# Designing a nanobody against HypA

The target is the hydrogenase maturation factor HypA from an Altiarchaeales archaeon. The site is a largely hydrophobic surface of helices and loops, bordered by a strand whose backbone is available for hydrogen bonding.

Target sequence: MQMHEFSIAADIVDSAIKEAEDHKAKKIKEILLEIGQLTLINPEQLEFAIQSTASDTIADGLKIRIEILPVEIECEEKHRNKVEYRGKDYFLFLSELKCPECGKPVRIISGKECILKRIVAE

Starting nanobody sequence: QVQLVQSGGGLVQAGGSLRLSCAASVRLSDLIVIGWYRQAPGKQRELVADITSFGITFYADSGKGRFTISRDNAKNTVYLQMNRLKPEDTAVYYCHAIDYDSPGESAWGQGTQVTVSS

Predicted structure:
């Protein structure tokens, strides 16, 4: 079990509870997370850590939805492309990134997200 | 341009410990990955350990269980704690990072000699 998912989970639960309390909610029923592929966060381990961290809080028993976002790149010619990273050959993947339209170097504009996108509360 | 400034290293007897440090010129959250490679005389540079901006770690088998990578986001610094050092760990250790704006281009530190005597 990786300790990193528990630290991330604590931040997510704290944020969800603060947001819910700001809106006078008594119970958090569901959250939606957007997780970029380049975060290398294990979604199953994160979900487990969130459920554990939420226990005995207003988020106890919440439903967790996780959307995995692909890597999005942009070159100097403003070509934007999505590329899939499946968790193998991390260094090789990064070293071979180039614009599929023109072959020029790229920057990463999406894929590093760990975002609490939505909270459903009552 | 990411700049990496290394410190630590030196001479230690087998079984001893050393801690390497690497300070980045940018926030660690701007880096996809940062960590260490090493190169012994006559050998190719090899990965030792990497850590992502979310704290996910990767360790090469040669140091697994003995080496620990960690970070201090407030100081933009990563650390490699090396325990139970062996003569085989003798090498120049290089800090390495890849940022989101230029993922095809690695940044390298200046190198730190680690020498483990028997």
């Amino acid at each position: 079990m990786q300790m990193h998912e528990f630290s991330i989970a604590a931040d997510i639960v704290d944020s969800a509870i603060k947001e819910a309390e700001d809106h006078k909610a008594k119970k958090i029923k569901e959250i939606l997370l957007e997780i970029g592929q380049l975060t290398l966060i294990n979604p199953e381990q994160l979900e487990f850590a969130i459920q554990s961290t939420a226990s005995d809080t207003i988020a106890d028993g919440l439903k967790i939805r996780i959307e995995i976002l692909p890597v999005e790149i942009e070159c100097e010619e403003k070509h934007r492309n999505k590329v899939e990273y499946r968790g193998k050959d991390y260094f090789l993947f990064l070293s071979e990134l180039k614009c599929p339209e023109c072959g020029k170097p790229v920057r990463i504009i999406s894929g590093k997200e760990c975002i609490l996108k939505r909270i459903v509360a009552e | 341009q990411v700049q990496l400034v290394q410190s630590g290293g030196g001479l230690v007897q087998a079984g001893g410990s050393l801690r390497l440090s690497c300070a980045a010129s940018v926030r660690l959250s701007d880096l996809i990955v940062i960590g260490w490679y090493r190169q012994a005389p006559g050998k190719q540079r090899e990965l030792v350990a990497d850590i992502t901006s979310f704290g996910i770690t990767f360790y090469a088998d040669s140091g697994k269980g003995r080496f620990t990578i960690s970070r201090d986001n407030a100081k933009n610094t990563v650390y490699l704690q090396m325990n139970r050092l062996k003569p085989e760990d003798t090498a120049v250790y290089y800090c390495h990072a890849i940022d989101y704006d230029s993922p095809g281009e690695s940044a390298w530190g200046q190198g730190t000699q680690v020498t483990v005597s028997s």

Every structure here is computed, and every gain, loss or tie is an estimate rather than a measurement. Residues are numbered sequentially along each chain, not by an antibody scheme.

In the starting model, the nanobody's CDR1 rests on target Y90 and L94, while CDR2 covers target H4, I8, T39, L40, I41 and C114. CDR3 runs from target F91 and L94 across to I108 and K112. Each step makes replacements in the working design, the best nanobody so far.

1. Y100R, P103L and S106K together come out behind in the prediction. In the starting nanobody, Y100 makes a backbone hydrogen bond with target I108 and lies against I108 and K112, while P103 sits among target L94, L97 and I108. S106 only grazes target F91. The variant cannot be placed reliably, so the cost cannot be traced to one replacement.

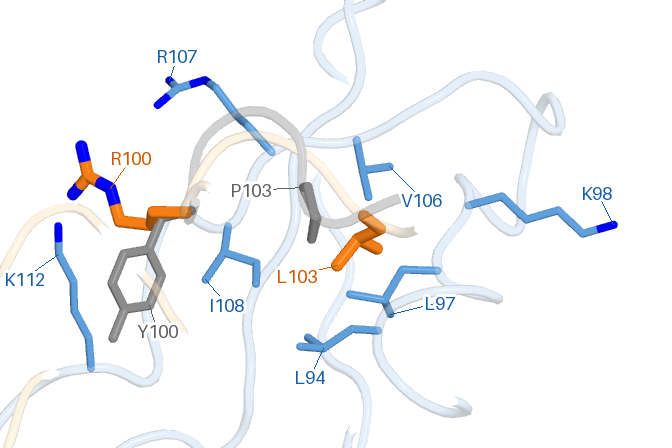
P103L and Y100R are overlaid on the earlier pose near target L94, L97, I108 and K112, with old side chains gray, new ones orange and target residues blue. The close-ups each come from a single predicted structure, whose polar contacts are dashed; only those that persist from model to model count as bonds in the text.

2. With G55S, Y100W and S106N, the predicted effect is neutral, and the working design stays. Tryptophan preserves the backbone bond to target I108 and the packing on I108 and K112, so a larger ring appears to fit. S55 loses glycine's backbone bond to target H4, and N106 makes no lasting contact. Elsewhere, P103 gains target V106 and V33 loses target Y90.

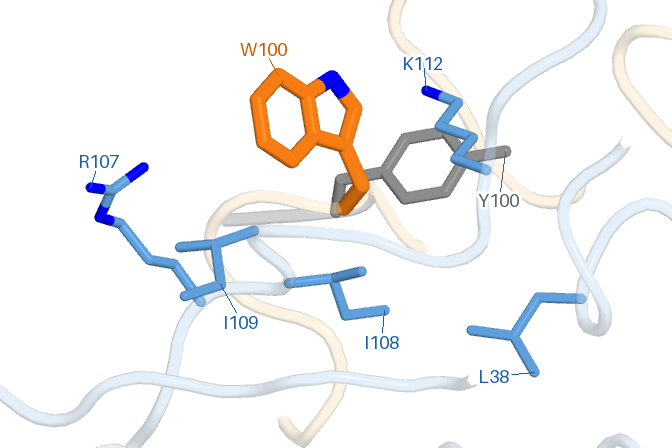
Y100W is shown beside target R107, I108 and K112.

3. The predicted effect of I32R, G104I and S106G is strongly negative. I32 normally leans on target L94, and G104 lies just within reach of target L94 and S95. No dependable pose emerges, but a charge against that leucine, or bulk in place of the glycine, could plausibly spoil the fit.

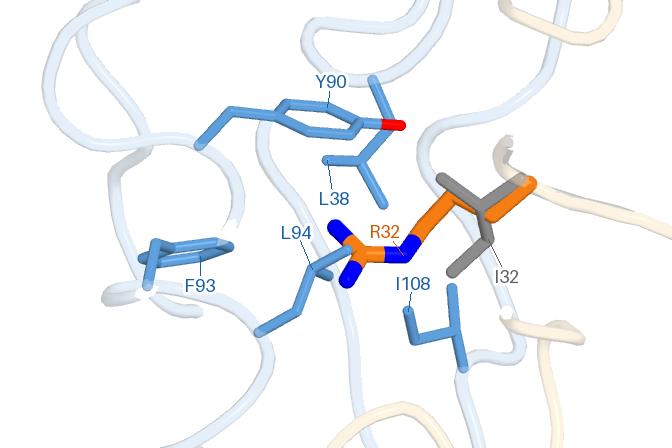
I32R is overlaid on the earlier pose near target L38, Y90 and L94.

4. Pairing P103F with G104W puts the variant far behind in the prediction. Its binding mode is unresolved. Although the proline faces hydrophobic target residues, two large rings may simply not fit here. Proline and glycine also have unusual backbone preferences that CDR3 may depend on.

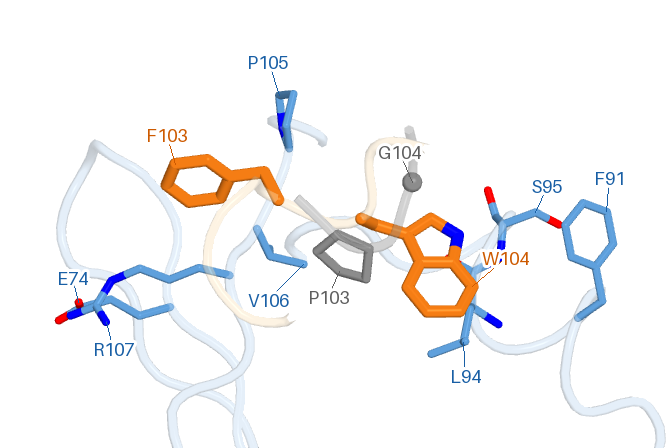
P103F and G104W are overlaid on the earlier pose near target F91, L94, S95 and V106.

5. T52F and S102N come out ahead in the prediction, and both are carried forward. Threonine scarcely reaches target T39 and L40, whereas phenylalanine settles against L40 and Y90. Position 102 brushes target V106 before and after, and F54 loses target I41. Filling hydrophobic space at 52 is the likelier explanation, though the pair is not separated.

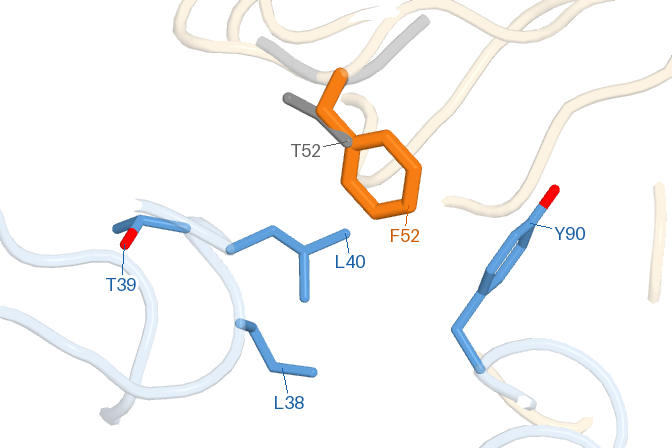
T52F is shown with target T39, L40 and Y90.

6. For F54N, F58I and N102G, the predicted effect is large and negative. In the working design, F54 covers target T39 and C114, F58 meets target L40, and N102 skims target V106. The variant has no trustworthy pose. A small polar residue at 54 may give up useful packing, but the other replacements could contribute.

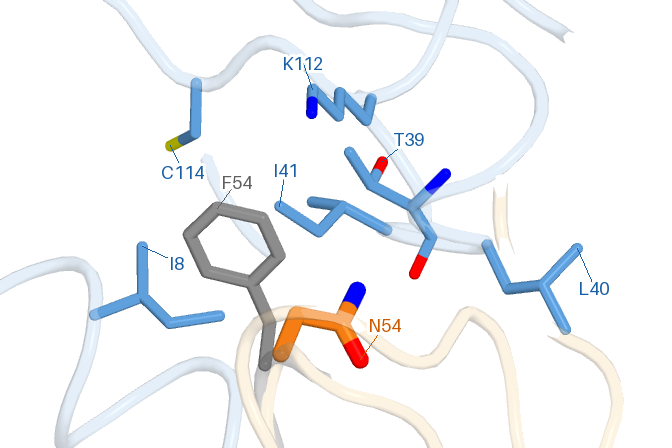
F54N is overlaid on the earlier pose near target I8, T39, I41 and C114.

7. The variant carrying F52S, Y100M and D101L comes out far behind in the prediction. Serine removes the ring lying on target L40 and Y90, methionine replaces the one on target I108 and K112, and leucine removes a charge near target R107. Any of these might matter, and the modelled complex is too uncertain to distinguish them.

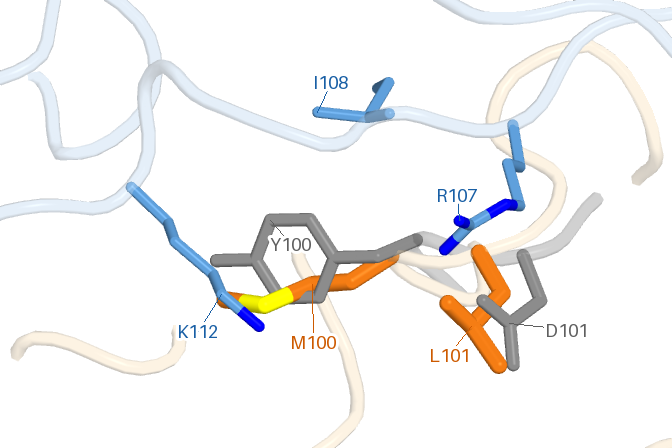
Y100M and D101L are overlaid on the earlier pose near target R107, I108 and K112.

8. F54R alone comes out about level in the prediction and is not adopted. Arginine retains the packing on target T39 and C114 and adds a hydrogen bond to the backbone of target K112. Its long side chain seems able to stand in for the ring, with the new bond perhaps offset by the cost of partly burying a charge.

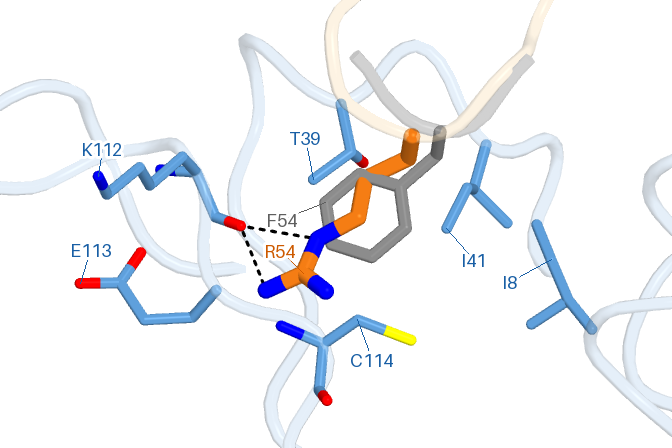
F54R is shown with target T39, K112 and C114.

9. G104L with S106F has a strongly negative predicted effect. The original small residues make only glancing contact with target F91, L94 and S95, and the enlarged loop finds no convincing placement. As in steps 3 and 4, a bulky residue at 104 accompanies a large loss, which suggests a need for glycine without isolating it.

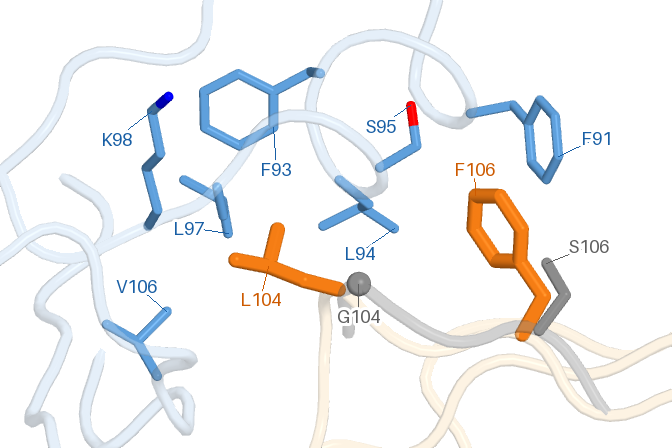
G104L and S106F are overlaid on the earlier pose near target F91, L94 and S95.

10. Y100V and P103L leave the nanobody far behind in the prediction. Y100 lies along target I108 and K112, and P103 contacts target L94, L97, V106 and I108; where their replacements sit is unclear. Both new residues are hydrophobic, so that property alone seems insufficient for this stretch of CDR3.

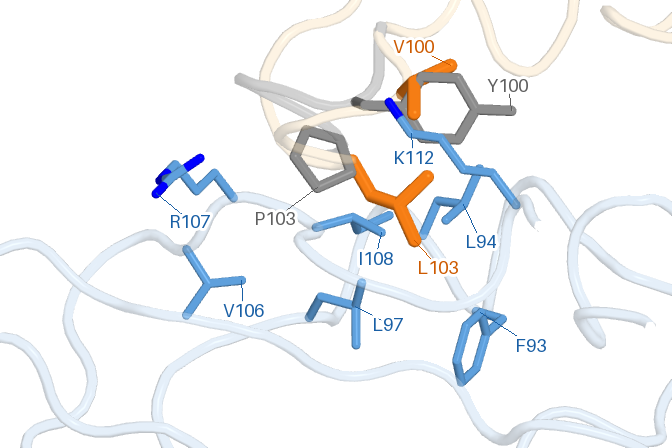
Y100V and P103L are overlaid on the earlier pose near target L94, L97, I108 and K112.

11. When V33L, F54Y and P103K are combined, the predicted effect is sharply negative. The replacements alter three contact areas, at target Y90, at T39 and C114, and around L97, and no reliable pose results. A lysine in the proline's hydrophobic seat is a reasonable suspect, though leucine at 33 might also crowd target Y90.

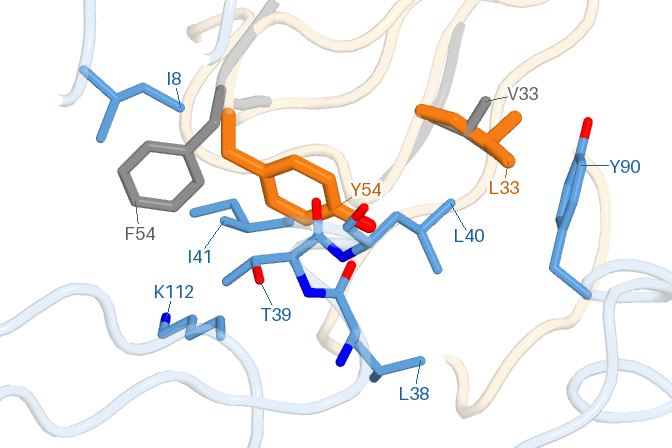
V33L and F54Y are overlaid on the earlier pose near target T39, I41 and Y90.

12. D50I and S106R come out far behind in the prediction. D50 hydrogen-bonds to target Y90, which an isoleucine side chain cannot do, and arginine puts a long charged group near target F91. Either could be costly, but the variant's contacts cannot be read with confidence.

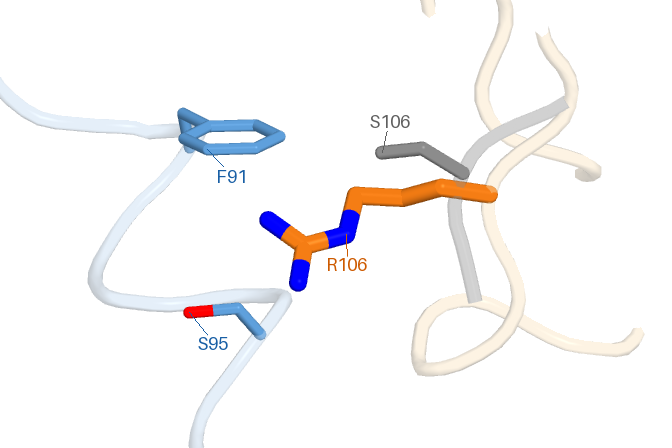
S106R is overlaid on the earlier pose near target F91 and S95.

13. The predicted effect of I98F is positive, and it joins the working design. Phenylalanine keeps isoleucine's contacts with target F91 and L94 and also reaches Y90. Nanobody D50 now packs against target Y90, and nanobody W108 against target F91. This single replacement suggests that a flat ring suits the aromatic face of this helix better than a branched chain.

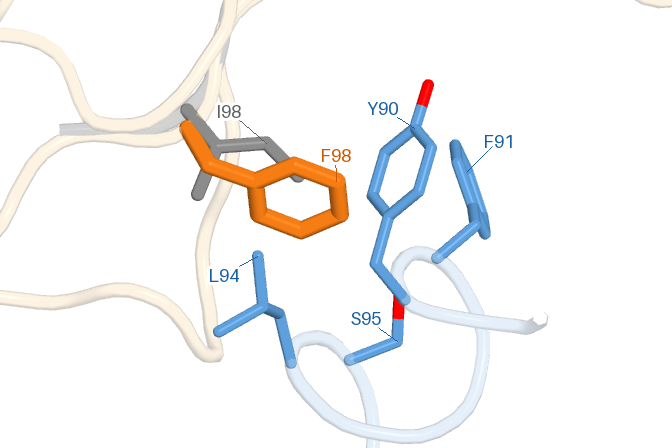
I98F is shown with target Y90, F91 and L94.

14. Together, F54Y, I56H and Y100F come out ahead in the prediction, and all are kept. Position 54 lies against target I8, T39, I41 and C114 with either ring, and F100 preserves tyrosine's contacts. H56 retains target L40 but not H4 or I41, while F58 gains target Y90. These contacts do not clearly explain the gain, though Y54 now looks an unlikely cause of the loss in step 11.

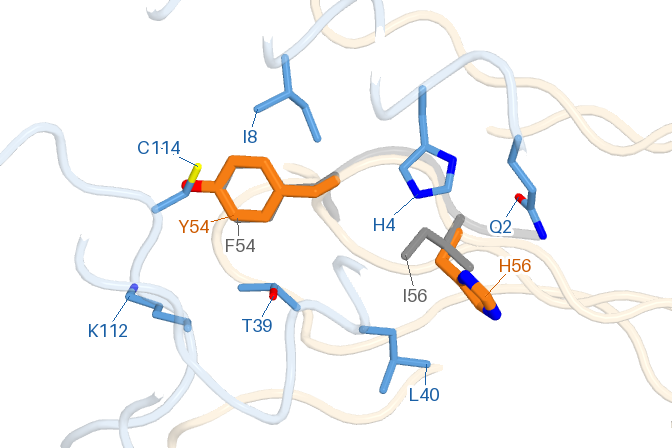
F54Y and I56H are shown with target H4, I8, T39, L40 and C114.

15. F58I has an essentially neutral predicted effect, so phenylalanine stays. Isoleucine holds on to target Y90 but loses L40, and nanobody T57 gains a backbone hydrogen bond to target Q2. A smaller hydrophobic residue appears adequate here, which points toward the other two replacements in step 6.

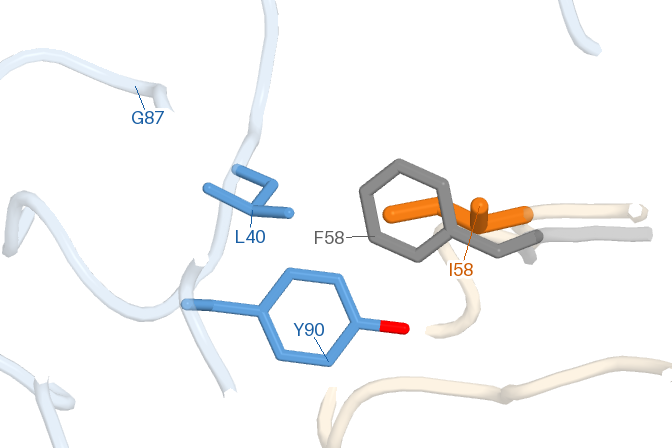
F58I is shown with target L40, G87 and Y90.

16. With F100Q, the nanobody comes out ahead in the prediction and becomes the working design. The backbone bond to target I108 persists, while ring packing gives way to a hydrogen bond with target K112. The backbones of nanobody S29 and L31 also bond to that lysine, and N102 pairs its backbone with that of target V106. A slimmer, polar side chain may let both loops close around this edge of the site.

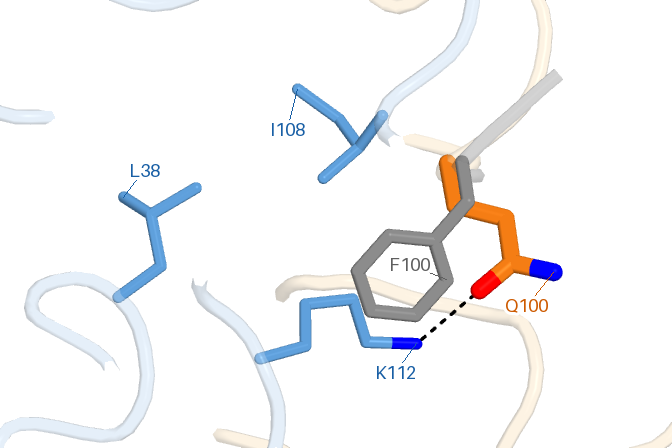
F100Q is shown with target L38, I108 and K112.

17. For F98I, the predicted effect is negative. Both side chains contact target F91 and L94, but the surroundings shift: I32 loses target L38, framework Y37 loses target F91, and N102 loses its bond to target V106. New contacts from H56 and T57 to target Q2, and from Q100 to target K112, apparently do not compensate. The ring may help seat the wider interface.

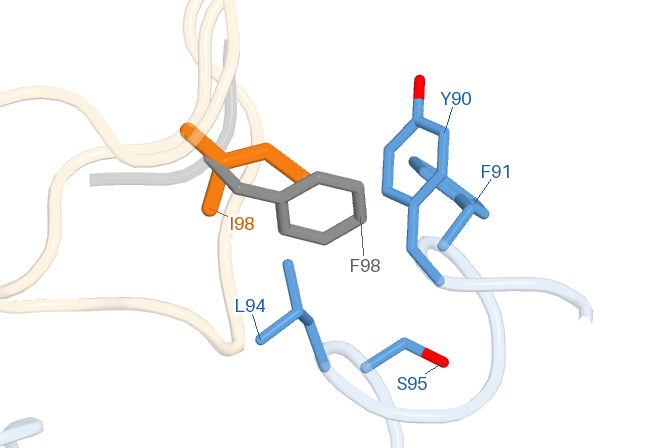
F98I is shown with target Y90, F91 and L94.

18. F52Y, F58Y and N102K come out far behind in the prediction. Y52 keeps target L40 and Y90 and adds a hydrogen bond to target Y85. However, Y58 loses its hold on target L40 and Y90, and K102 gives up the backbone pairing with target V106. These losses probably outweigh both the new bond and the added packing of P103 on target L94 and W108 on target F91.

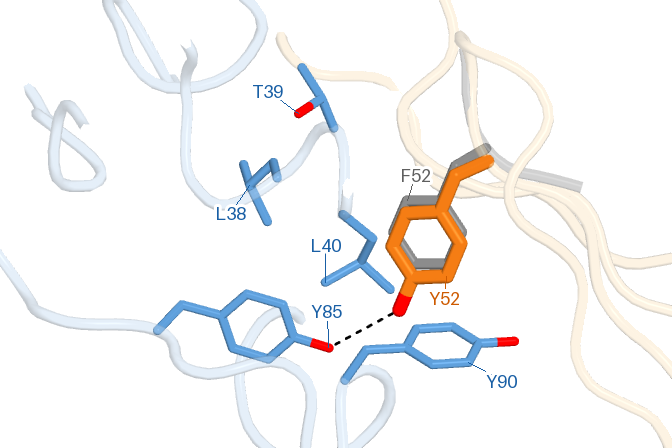
F52Y is shown with target L40, Y85 and Y90.

19. F98Y has a negative predicted effect, and F98 remains. Tyrosine contacts target F91 and L94 and adds Y90, while nanobody Y37 loses target F91. The contacts give no clear reason, but the hydroxyl may be awkward to accommodate in so hydrophobic a patch.

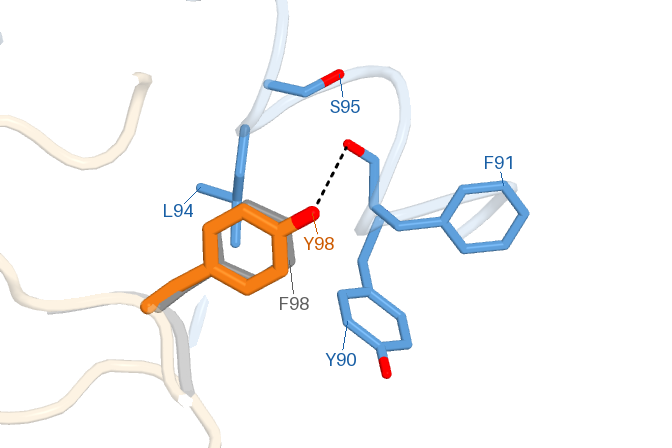
F98Y is shown with target Y90, F91, L94 and S95.

The best design is the one from step 16, which comes out far ahead of the start in the prediction and has a confidently modelled interface. It carries T52F, F54Y, I56H, I98F, Y100Q and S102N.

Final sequence: QVQLVQSGGGLVQAGGSLRLSCAASVRLSDLIVIGWYRQAPGKQRELVADIFSYGHTFYADSGKGRFTISRDNAKNTVYLQMNRLKPEDTAVYYCHAFDQDNPGESAWGQGTQVTVSS

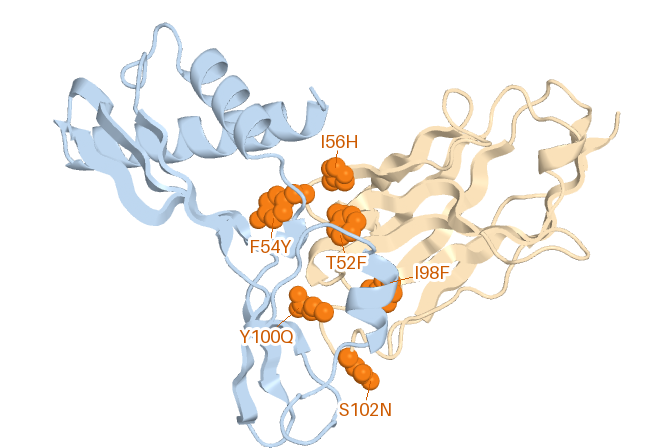
The final complex shows HypA in pale blue and the nanobody in pale orange, with side chains that differ from the start as orange spheres.

The predictions favor a hydrophobic center over target L40, Y90, F91 and L94. Phenylalanine is preferred to isoleucine or tyrosine at nanobody position 98, and it probably helps at 52. Position 58 accepts phenylalanine or isoleucine. I32, V33, Y37 and H96 complete this packing, with D50 bonding to target Y90 and H56 lying on target H4 and L40 in the final model. Position 54 appears to need a sizeable side chain, aromatic or arginine, against target T39 and C114.

At the edge of the site, the predictions favor hydrogen bonds: backbone pairing from nanobody positions 100 and 102 to target I108 and V106, and glutamine at 100 to engage target K112. They also favor keeping P103 and G104, since every variant replacing either falls behind, although always alongside other replacements. With the same caveat, they argue against small polar residues at 52 or 54, arginine at 32, and isoleucine in place of D50.